The target is a DUF1492 domain-containing protein from Coprobacillaceae.

Target sequence: MKNIMALTFRQKQEVLEQIFREYRRDKFNLKRLENKNFYPELNYGIVREGKQGYQSGKSKIEHYVEKKEELENKIDMFEEIVALLSEENQKIIIHEFMNQAPNNWWMDYYSRSTYYRMKSRAMEELLFYLNL

Starting nanobody, numbered sequentially along the chain: QVQLQESGGGLVQAGGSLRLSCAASGSTFKPVLMGWYRQAPGKEREQVAGILVADITEYADSVKGRFTISRDNDTVYLQMNSLKPEDTAVYYCAALPLLGPRGDDGYAYWGQGTQVTVSS

Structure prediction before any mutation:
């Protein structure tokens, strides 16, 4: 499958920035769900009452587990895709989109023209594995 | 699982306007690509417009300048202006979530459609 749309360098960057923003939001939400796991009252109503099916549908703990697992799976799949990148392209993606590296982190290593070609290829590889 | 629900179709006179809506639900990821297709009786389904994350849009030549696709969270809109009788069709919403399987047309999920009828 090829790209659905032809994208400029800036458009590729904007798409990836949005995707990584959503990834960071998902990681934040997972951390919130894990902190909620320290409130044991999520489970005790069903056991204390001793009634089967008192609440129709899902218990609070079942809902919590389903949301957490869904979020974990999404995060894990995204991280696996990033791990498919070549080692050099992973480095560029991580510095540019994950670690908020300084704008000039690459200047000790590469010329401007060389670096921008490398960045373009790194973004293209990631978009290819994302089916974009 | 993503569920898509279209609304906003109906009957309108030529030169008029309609706004279609499509709400996506059932995924914790926002779809990365959403779009509109249409199918007139006896014709193949054709792409009308698409919108990618970061609000990057694409239009069929036949609607360019008259239709506008836009997005607000998990809802996509199609503003249809200067409607013509040849715009008469069932309009379908489509979506692609990040990392999902997709069909030959590039989308994974489809709505049931909404009828748009443009009279002379």
């Amino acid at each position: 499958m090829k790209n659905i749309m032809a994208l400029t360098f800036r458009q590729k960057q904007e798409v990836l920035e949005q995707i990584f923003r959503e990834y960071r939001r998902d990681k934040f939400n997972l951390k919130r769900l894990e902190n909620k796991n320290f409130y044991p009252e999520l489970n005790y109503g069903i056991v204390r009452e001793g009634k089967q099916g008192y609440q129709s549908g899902k218990s609070k703990i079942e809902h919590y587990v389903e949301k957490k697992e869904e979020l974990e799976n999404k995060i894990d799949m995204f991280e696996e895709i990033v791990a498919l990148l070549s080692e050099e392209n992973q480095k560029i993606i991580i510095h540019e989109f994950m670690n908020q590296a300084p704008n000039n982190w690459w200047m000790d290593y590469y010329s401007r023209s060389t670096y921008y070609r490398m960045k373009s290829r790194a973004m293209e590889e990631l978009l290819f594995y994302l089916n974009l | 699982q993503v569920q898509l629900q279209e609304s906003g179709g109906g009957l309108v006179q030529a030169g008029g306007s309609l706004r279609l809506s499509c709400a996506a639900s059932g995924s914790t990821f926002k779809p990365v690509l959403m779009g509109w297709y249409r199918q007139a009786p006896g014709k193949e389904r054709e792409q009308v417009a698409g919108i990618l994350v970061a609000d990057i849009t694409e239009y069929a030549d036949s609607v360019k300048g008259r239709f506008t696709i836009s997005r607000d969270n998990d809802t996509v809109y199609l503003q249809m202006n200067s409607l013509k009788p040849e715009d008469t069709a069932v309009y379908y919403c489509a979506a692609l979530p990040l990392l999902g399987p997709r069909g030959d047309d590039g989308y994974a999920y489809w709505g049931q459609g909404t009828q748009v009828t443009v009279s002379s």

None of these binders has been made or assayed, so every structure and binding effect is a prediction.

## Variant 1: positions 102 and 104

R102->N + D104->P is predicted to harm binding. In CDR3, R102 rests against target N131 and hydrogen-bonds to its backbone, whereas the shorter asparagine holds no lasting contact. Position 104 has no stable partner with either residue. The pose shifts, and binder I56 leaves target L7. Lost reach at 102 is a plausible cause, though proline may also reshape the loop. The starting design remains the baseline.

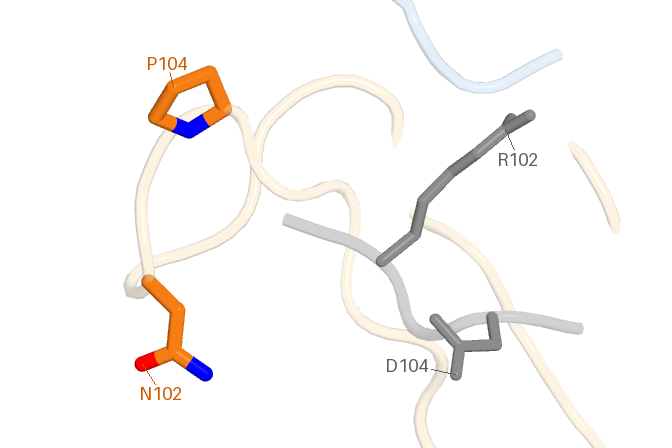
R102->N + D104->P, with the old binder overlaid on the new pose, old side chains gray and new ones orange; target residues, blue in close-ups, are too distant to appear here. In every panel, a dashed line is a polar contact in that particular model; only those that persist from model to model count as bonds in the text.

## Variant 2: positions 52 and 56

Set against the baseline, L52->K + I56->L is far inferior in predicted binding. In the baseline's CDR2, L52 lies against target L7 and V15, and I56 against target L7 and Q11. The variant cannot be placed reliably on the target. Lysine's charge probably suits this largely nonpolar patch poorly, but leucine's different branching may also matter.

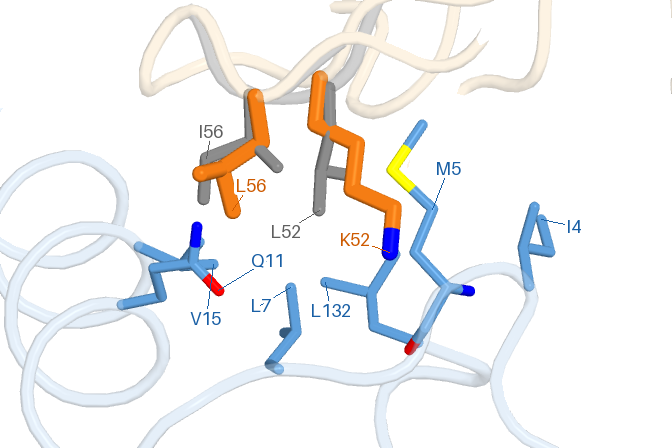
L52->K + I56->L overlaid on the baseline pose, near target L7, Q11 and V15.

## Variant 3: positions 96 and 104

Under L96->V + D104->S, modelled binding is impaired. Both leucine and valine at CDR3 position 96 only graze target N131, and 104 still has no partner. The pose shifts: binder Y37 and Y107 meet target M1, Y107 hydrogen-bonds to the target's N131 backbone, and binder I56 loses target L7. These contacts do not clearly explain the decline.

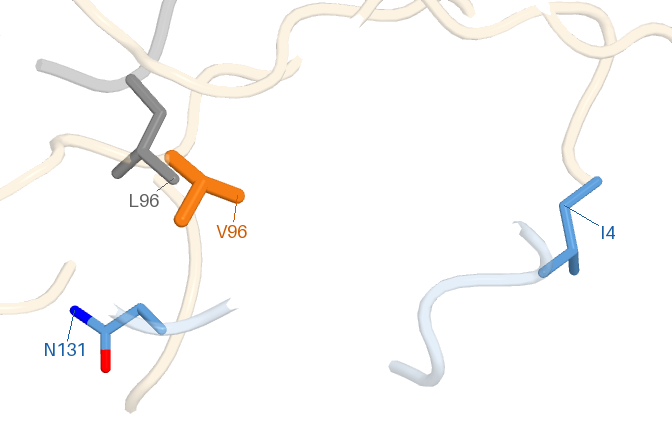
L96->V beside target I4 and N131.

## Variant 4: positions 30 and 99

The binding outlook for K30->R + L99->G is likely neutral. In CDR1, arginine keeps lysine's contact with target E22 and adds salt bridges to E22 and D26, but approaches the like-charged target K74. In CDR3, glycine gives up leucine's packing against target M77, F78 and I81. Meanwhile, binder V53 gains target I19, binder L98 gains target M77, and the binder's G100 backbone hydrogen-bonds to target N131. Gains and losses may cancel, and the baseline stands.

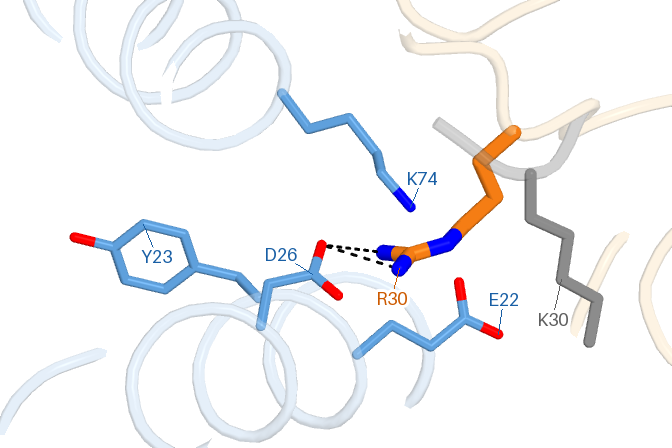
K30->R near target E22, D26 and K74, with the old binder overlaid on the new pose.

## Variant 5: positions 56 and 58

With I56->P + E58->A, the binder is expected to hold the target far more loosely. No dependable pose emerges. Baseline E58 has no persistent contact, while I56 meets target L7 and Q11. Proline could both shrink that contact and distort CDR2, though a role for E58 cannot be excluded.

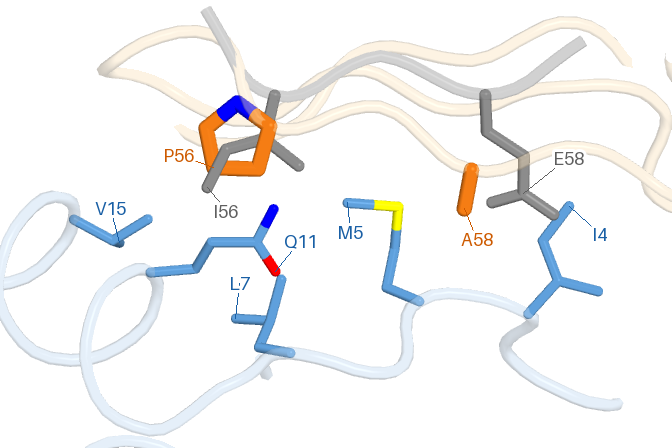
I56->P + E58->A near target L7, Q11 and V15.

## Variant 6: positions 56 and 96

For predicted binding, I56->V + L96->I is very harmful. Valine trims one carbon from the side chain facing target L7 and Q11, and isoleucine moves the branch point of a residue that only brushes target N131. The complex becomes uncertain, which these contacts hardly explain. Even conservative substitutions can be costly.

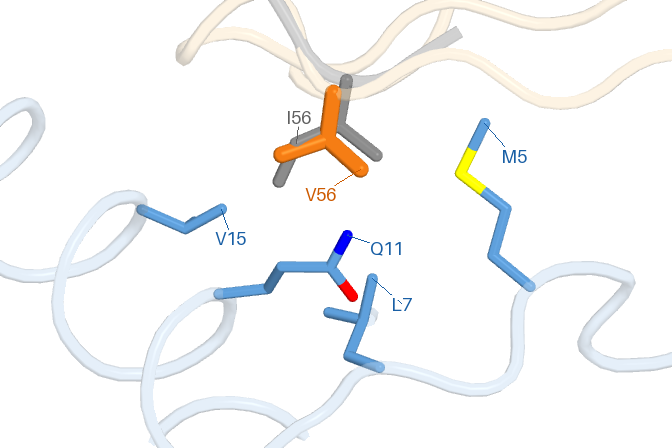
I56->V near target L7, Q11 and V15.

## Variant 7: positions 53 and 98

V53->F + L98->F proves far inferior to the baseline in computed binding. In the baseline, CDR2 residue V53 contacts target V15 and Q18, while CDR3 residue L98 sits among target I19, F78 and L130. With both enlarged, the prediction settles on no clear pose. At least one ring may fit badly, but this pair cannot tell us which.

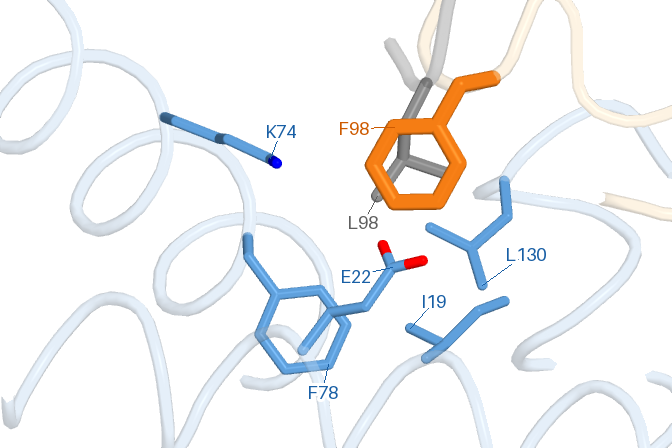
L98->F among target I19, F78 and L130.

## Variant 8: positions 98 and 104

Predicted binding under L98->F + D104->N is severely impaired. F98 keeps target F78 and L130 but loses I19, and N104 has no steady partner. Binder L99 loses target F78 and binder A54 loses target E14, although binder L96 and G100 gain contact with target N131. Both variants containing F98 fare very poorly, suggesting that this hydrophobic site suits leucine better than a rigid ring. Neither tests it alone.

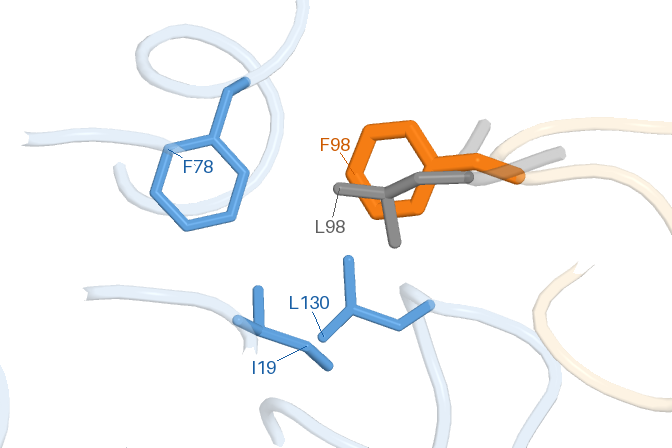
L98->F beside target I19, F78 and L130.

## Variant 9: positions 51 and 100

For I51->N + G100->R, the binding outlook is likely very negative. Neither I51 in CDR2 nor G100 in CDR3 holds a stable target contact in the baseline, yet the variant's placement is unreliable. The cause may be indirect: position 51 usually faces a nanobody's core, where asparagine is unfavorable, and arginine could crowd CDR3.

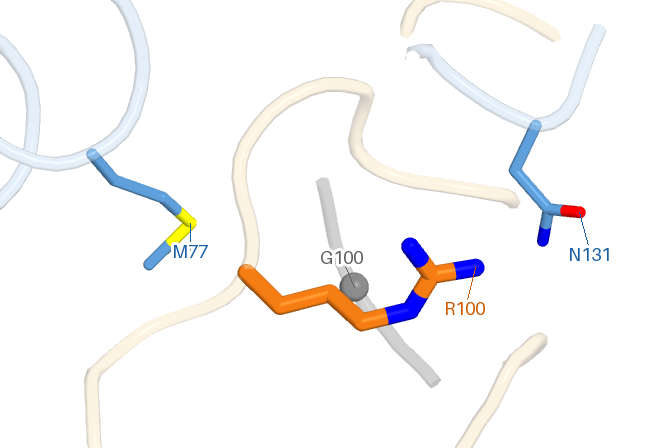
G100->R near target M77 and N131.

## Variant 10: positions 30 and 102

With K30->G + R102->K, the binder is predicted to grip the target more tightly. Glycine retains only a glancing contact with target E22. K102 preserves arginine's packing and backbone hydrogen bond at target N131, and adds a bond to the backbone of L132. A flexible, positive side chain plausibly suits the end of the target chain, though the glycine may contribute too. This variant becomes the baseline.

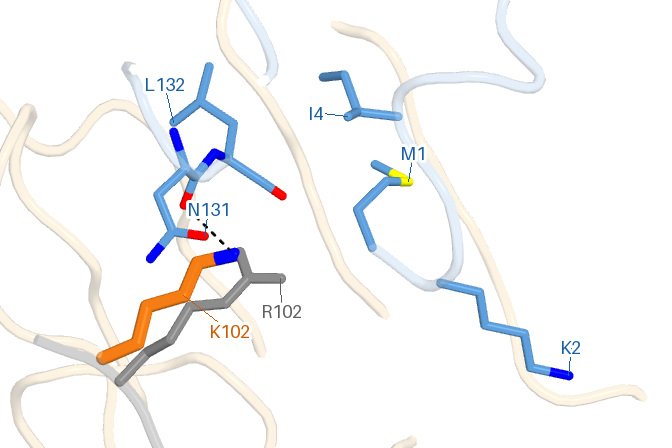
R102->K near target N131 and L132.

## Variant 11: positions 29 and 54

F29->Q + A54->Q is computed to be very harmful to binding. In the baseline, F29 of CDR1 leans on target K74, and A54 of CDR2 fits against target E14 and V15. The variant has no trustworthy pose. Glutamine may be a poor replacement for a ring lying along lysine's hydrocarbon stem, too large for alanine's space, or both.

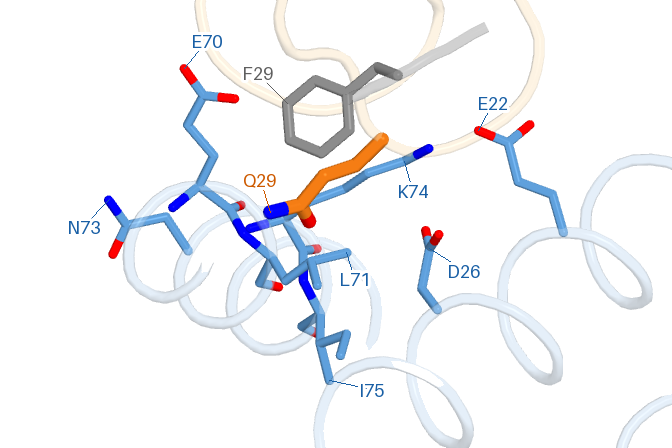
F29->Q overlaid on the baseline pose, near target D26, E70, L71 and K74.

## Variant 12: positions 50 and 56

Compared with the baseline, G50->M + I56->M has far inferior predicted binding. G50, at the start of CDR2, just reaches target M1, and I56 contacts target L7 and Q11. With both methionines, the binder's position is uncertain. Position 50 may lack room for a long chain, or 56 may need isoleucine's shape.

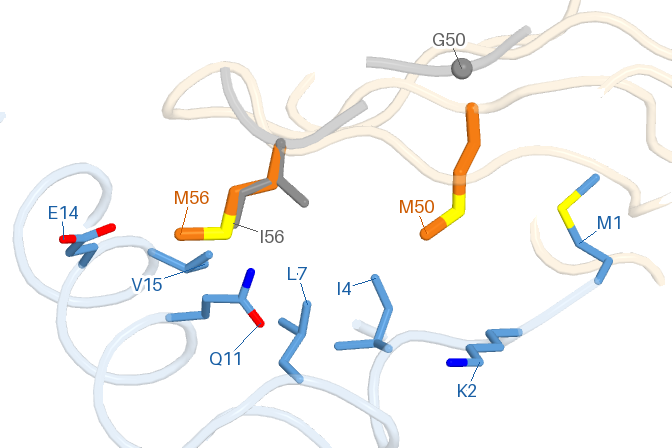
G50->M + I56->M near target M1, I4, L7 and Q11.

## Variant 13: positions 50 and 53

Under G50->A + V53->F, modelled binding improves. F53 keeps valine's contacts with target V15 and Q18 and extends to I19 and E22, while A50 lightly touches target M1 and I4. Nearby contacts rearrange: binder L33 and L52 gain target I4, and binder Q47 replaces L33 at target M1. Binder I56 loses target L7, and binder L99 loses target L130.

The ring's wider coverage of the helix is an attractive explanation, although A50 may share the credit. F53 can evidently be accommodated, which points further toward F98 as the problem in variant 7. Both substitutions enter the baseline.

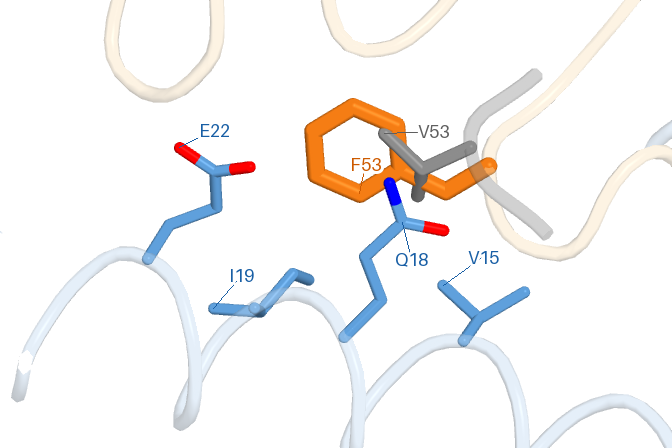
V53->F against target V15, Q18, I19 and E22.

## Variant 14: positions 28 and 99

The binding outlook for T28->S + L99->Y is likely negative. In CDR1, T28 skims target E70 and K74, and serine skims only K74. Tyrosine at 99 keeps target M77 and F78 and adds K74 and I81. Elsewhere, binder L33 and L52 lose target I4 and M5, respectively, while binder I56 regains target L7. The larger ring may nudge the binder out of place, but the contacts do not settle the cause. Touching more residues need not help.

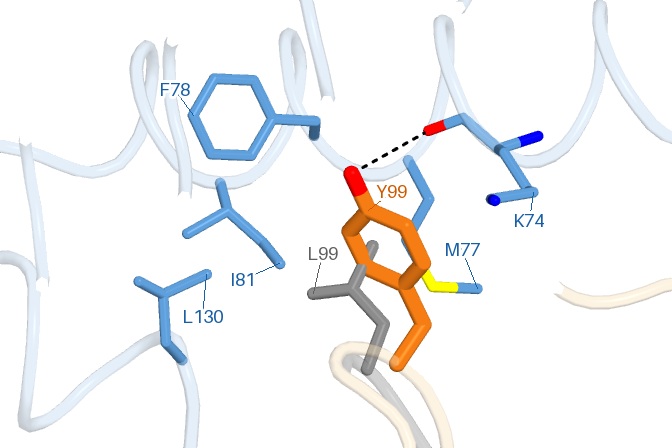
L99->Y among target K74, M77, F78 and I81.

## Variant 15: positions 50 and 56

With A50->E + I56->F, expected binding is far looser. In the baseline, A50 sits at the edge of target M1 and I4, and I56 contacts target I4 and Q11. No convincing pose remains. A charge beside these nonpolar residues, extra bulk at 56, or both could be responsible.

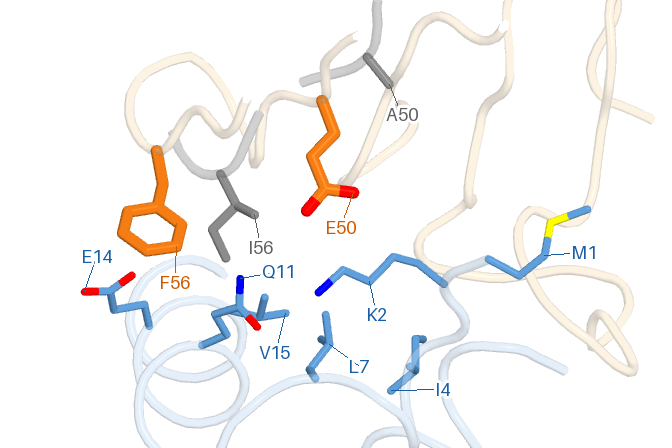
A50->E + I56->F near target M1, I4 and Q11.

## Variant 16: positions 30 and 100

G30->P + G100->S is predicted to benefit binding. G30 only brushes target K74, whereas proline nestles against target E22. Serine at 100 loses glycine's faint contact with target N131 and gains no lasting one. Replacing glycines may steady both loops, and proline adds packing surface, but their contributions cannot be separated. Both substitutions are kept.

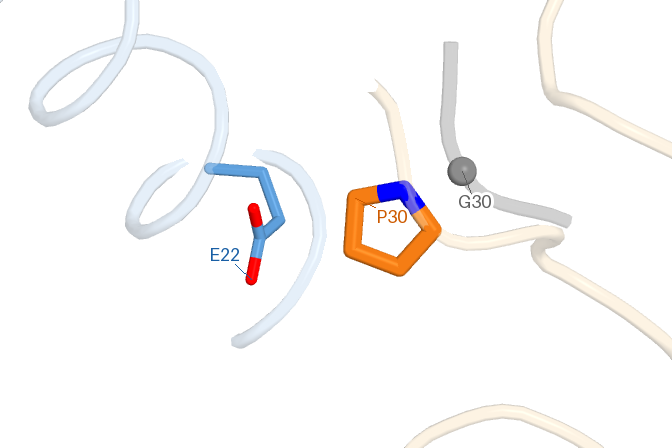
G30->P beside target E22.

## What the target wants from a binder

Variant 16 is the best design overall, with a confidently modelled interface and far better predicted binding than the start. It carries K30->P + G50->A + V53->F + G100->S + R102->K.

Final sequence: QVQLQESGGGLVQAGGSLRLSCAASGSTFPPVLMGWYRQAPGKEREQVAAILFADITEYADSVKGRFTISRDNDTVYLQMNSLKPEDTAVYYCAALPLLSPKGDDGYAYWGQGTQVTVSS

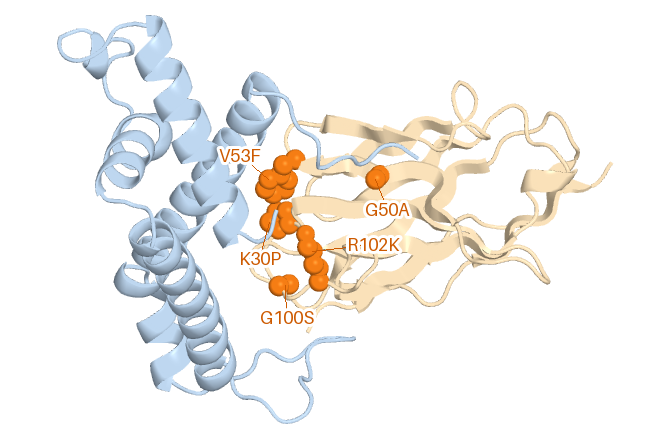
The final complex, with the target pale blue, the binder pale orange and side chains that differ from the start shown as orange spheres.

The predictions favor closely fitted nonpolar side chains across CDR2. Binder L52 covers target I4, M5, L7 and V15, and aromatic F53 spans target Q18, I19 and E22. Small A54 fits against target E14 and V15, with its backbone hydrogen-bonded to Q18. Isoleucine is the safest choice at 56, facing target I4 and Q11: every replacement accompanies a large predicted loss, though always alongside a second substitution.

In CDR1, the favored design lays aromatic F29 against target D26, E70, L71 and K74, and compact P30 against E22, while binder S27 hydrogen-bonds to target E70. A positive charge at 30 appears unnecessary despite the acidic surroundings.

In CDR3, the predictions favor leucine at 98, against target I19 and L130. L99 covers target M77 and F78 but seems less essential, since glycine is tolerated there when paired with R30. Position 102 appears to need a long hydrogen-bond donor such as lysine to reach the target's N131 backbone.

The predictions argue against rings at 98 and 99, long side chains at 50, 54 and 100, charge at 50 and 52, and polar replacements at 29 and 51. Every variant altering D104 also fares worse, despite its lack of contacts. Because all substitutions come in pairs, each of these cautions is an inference.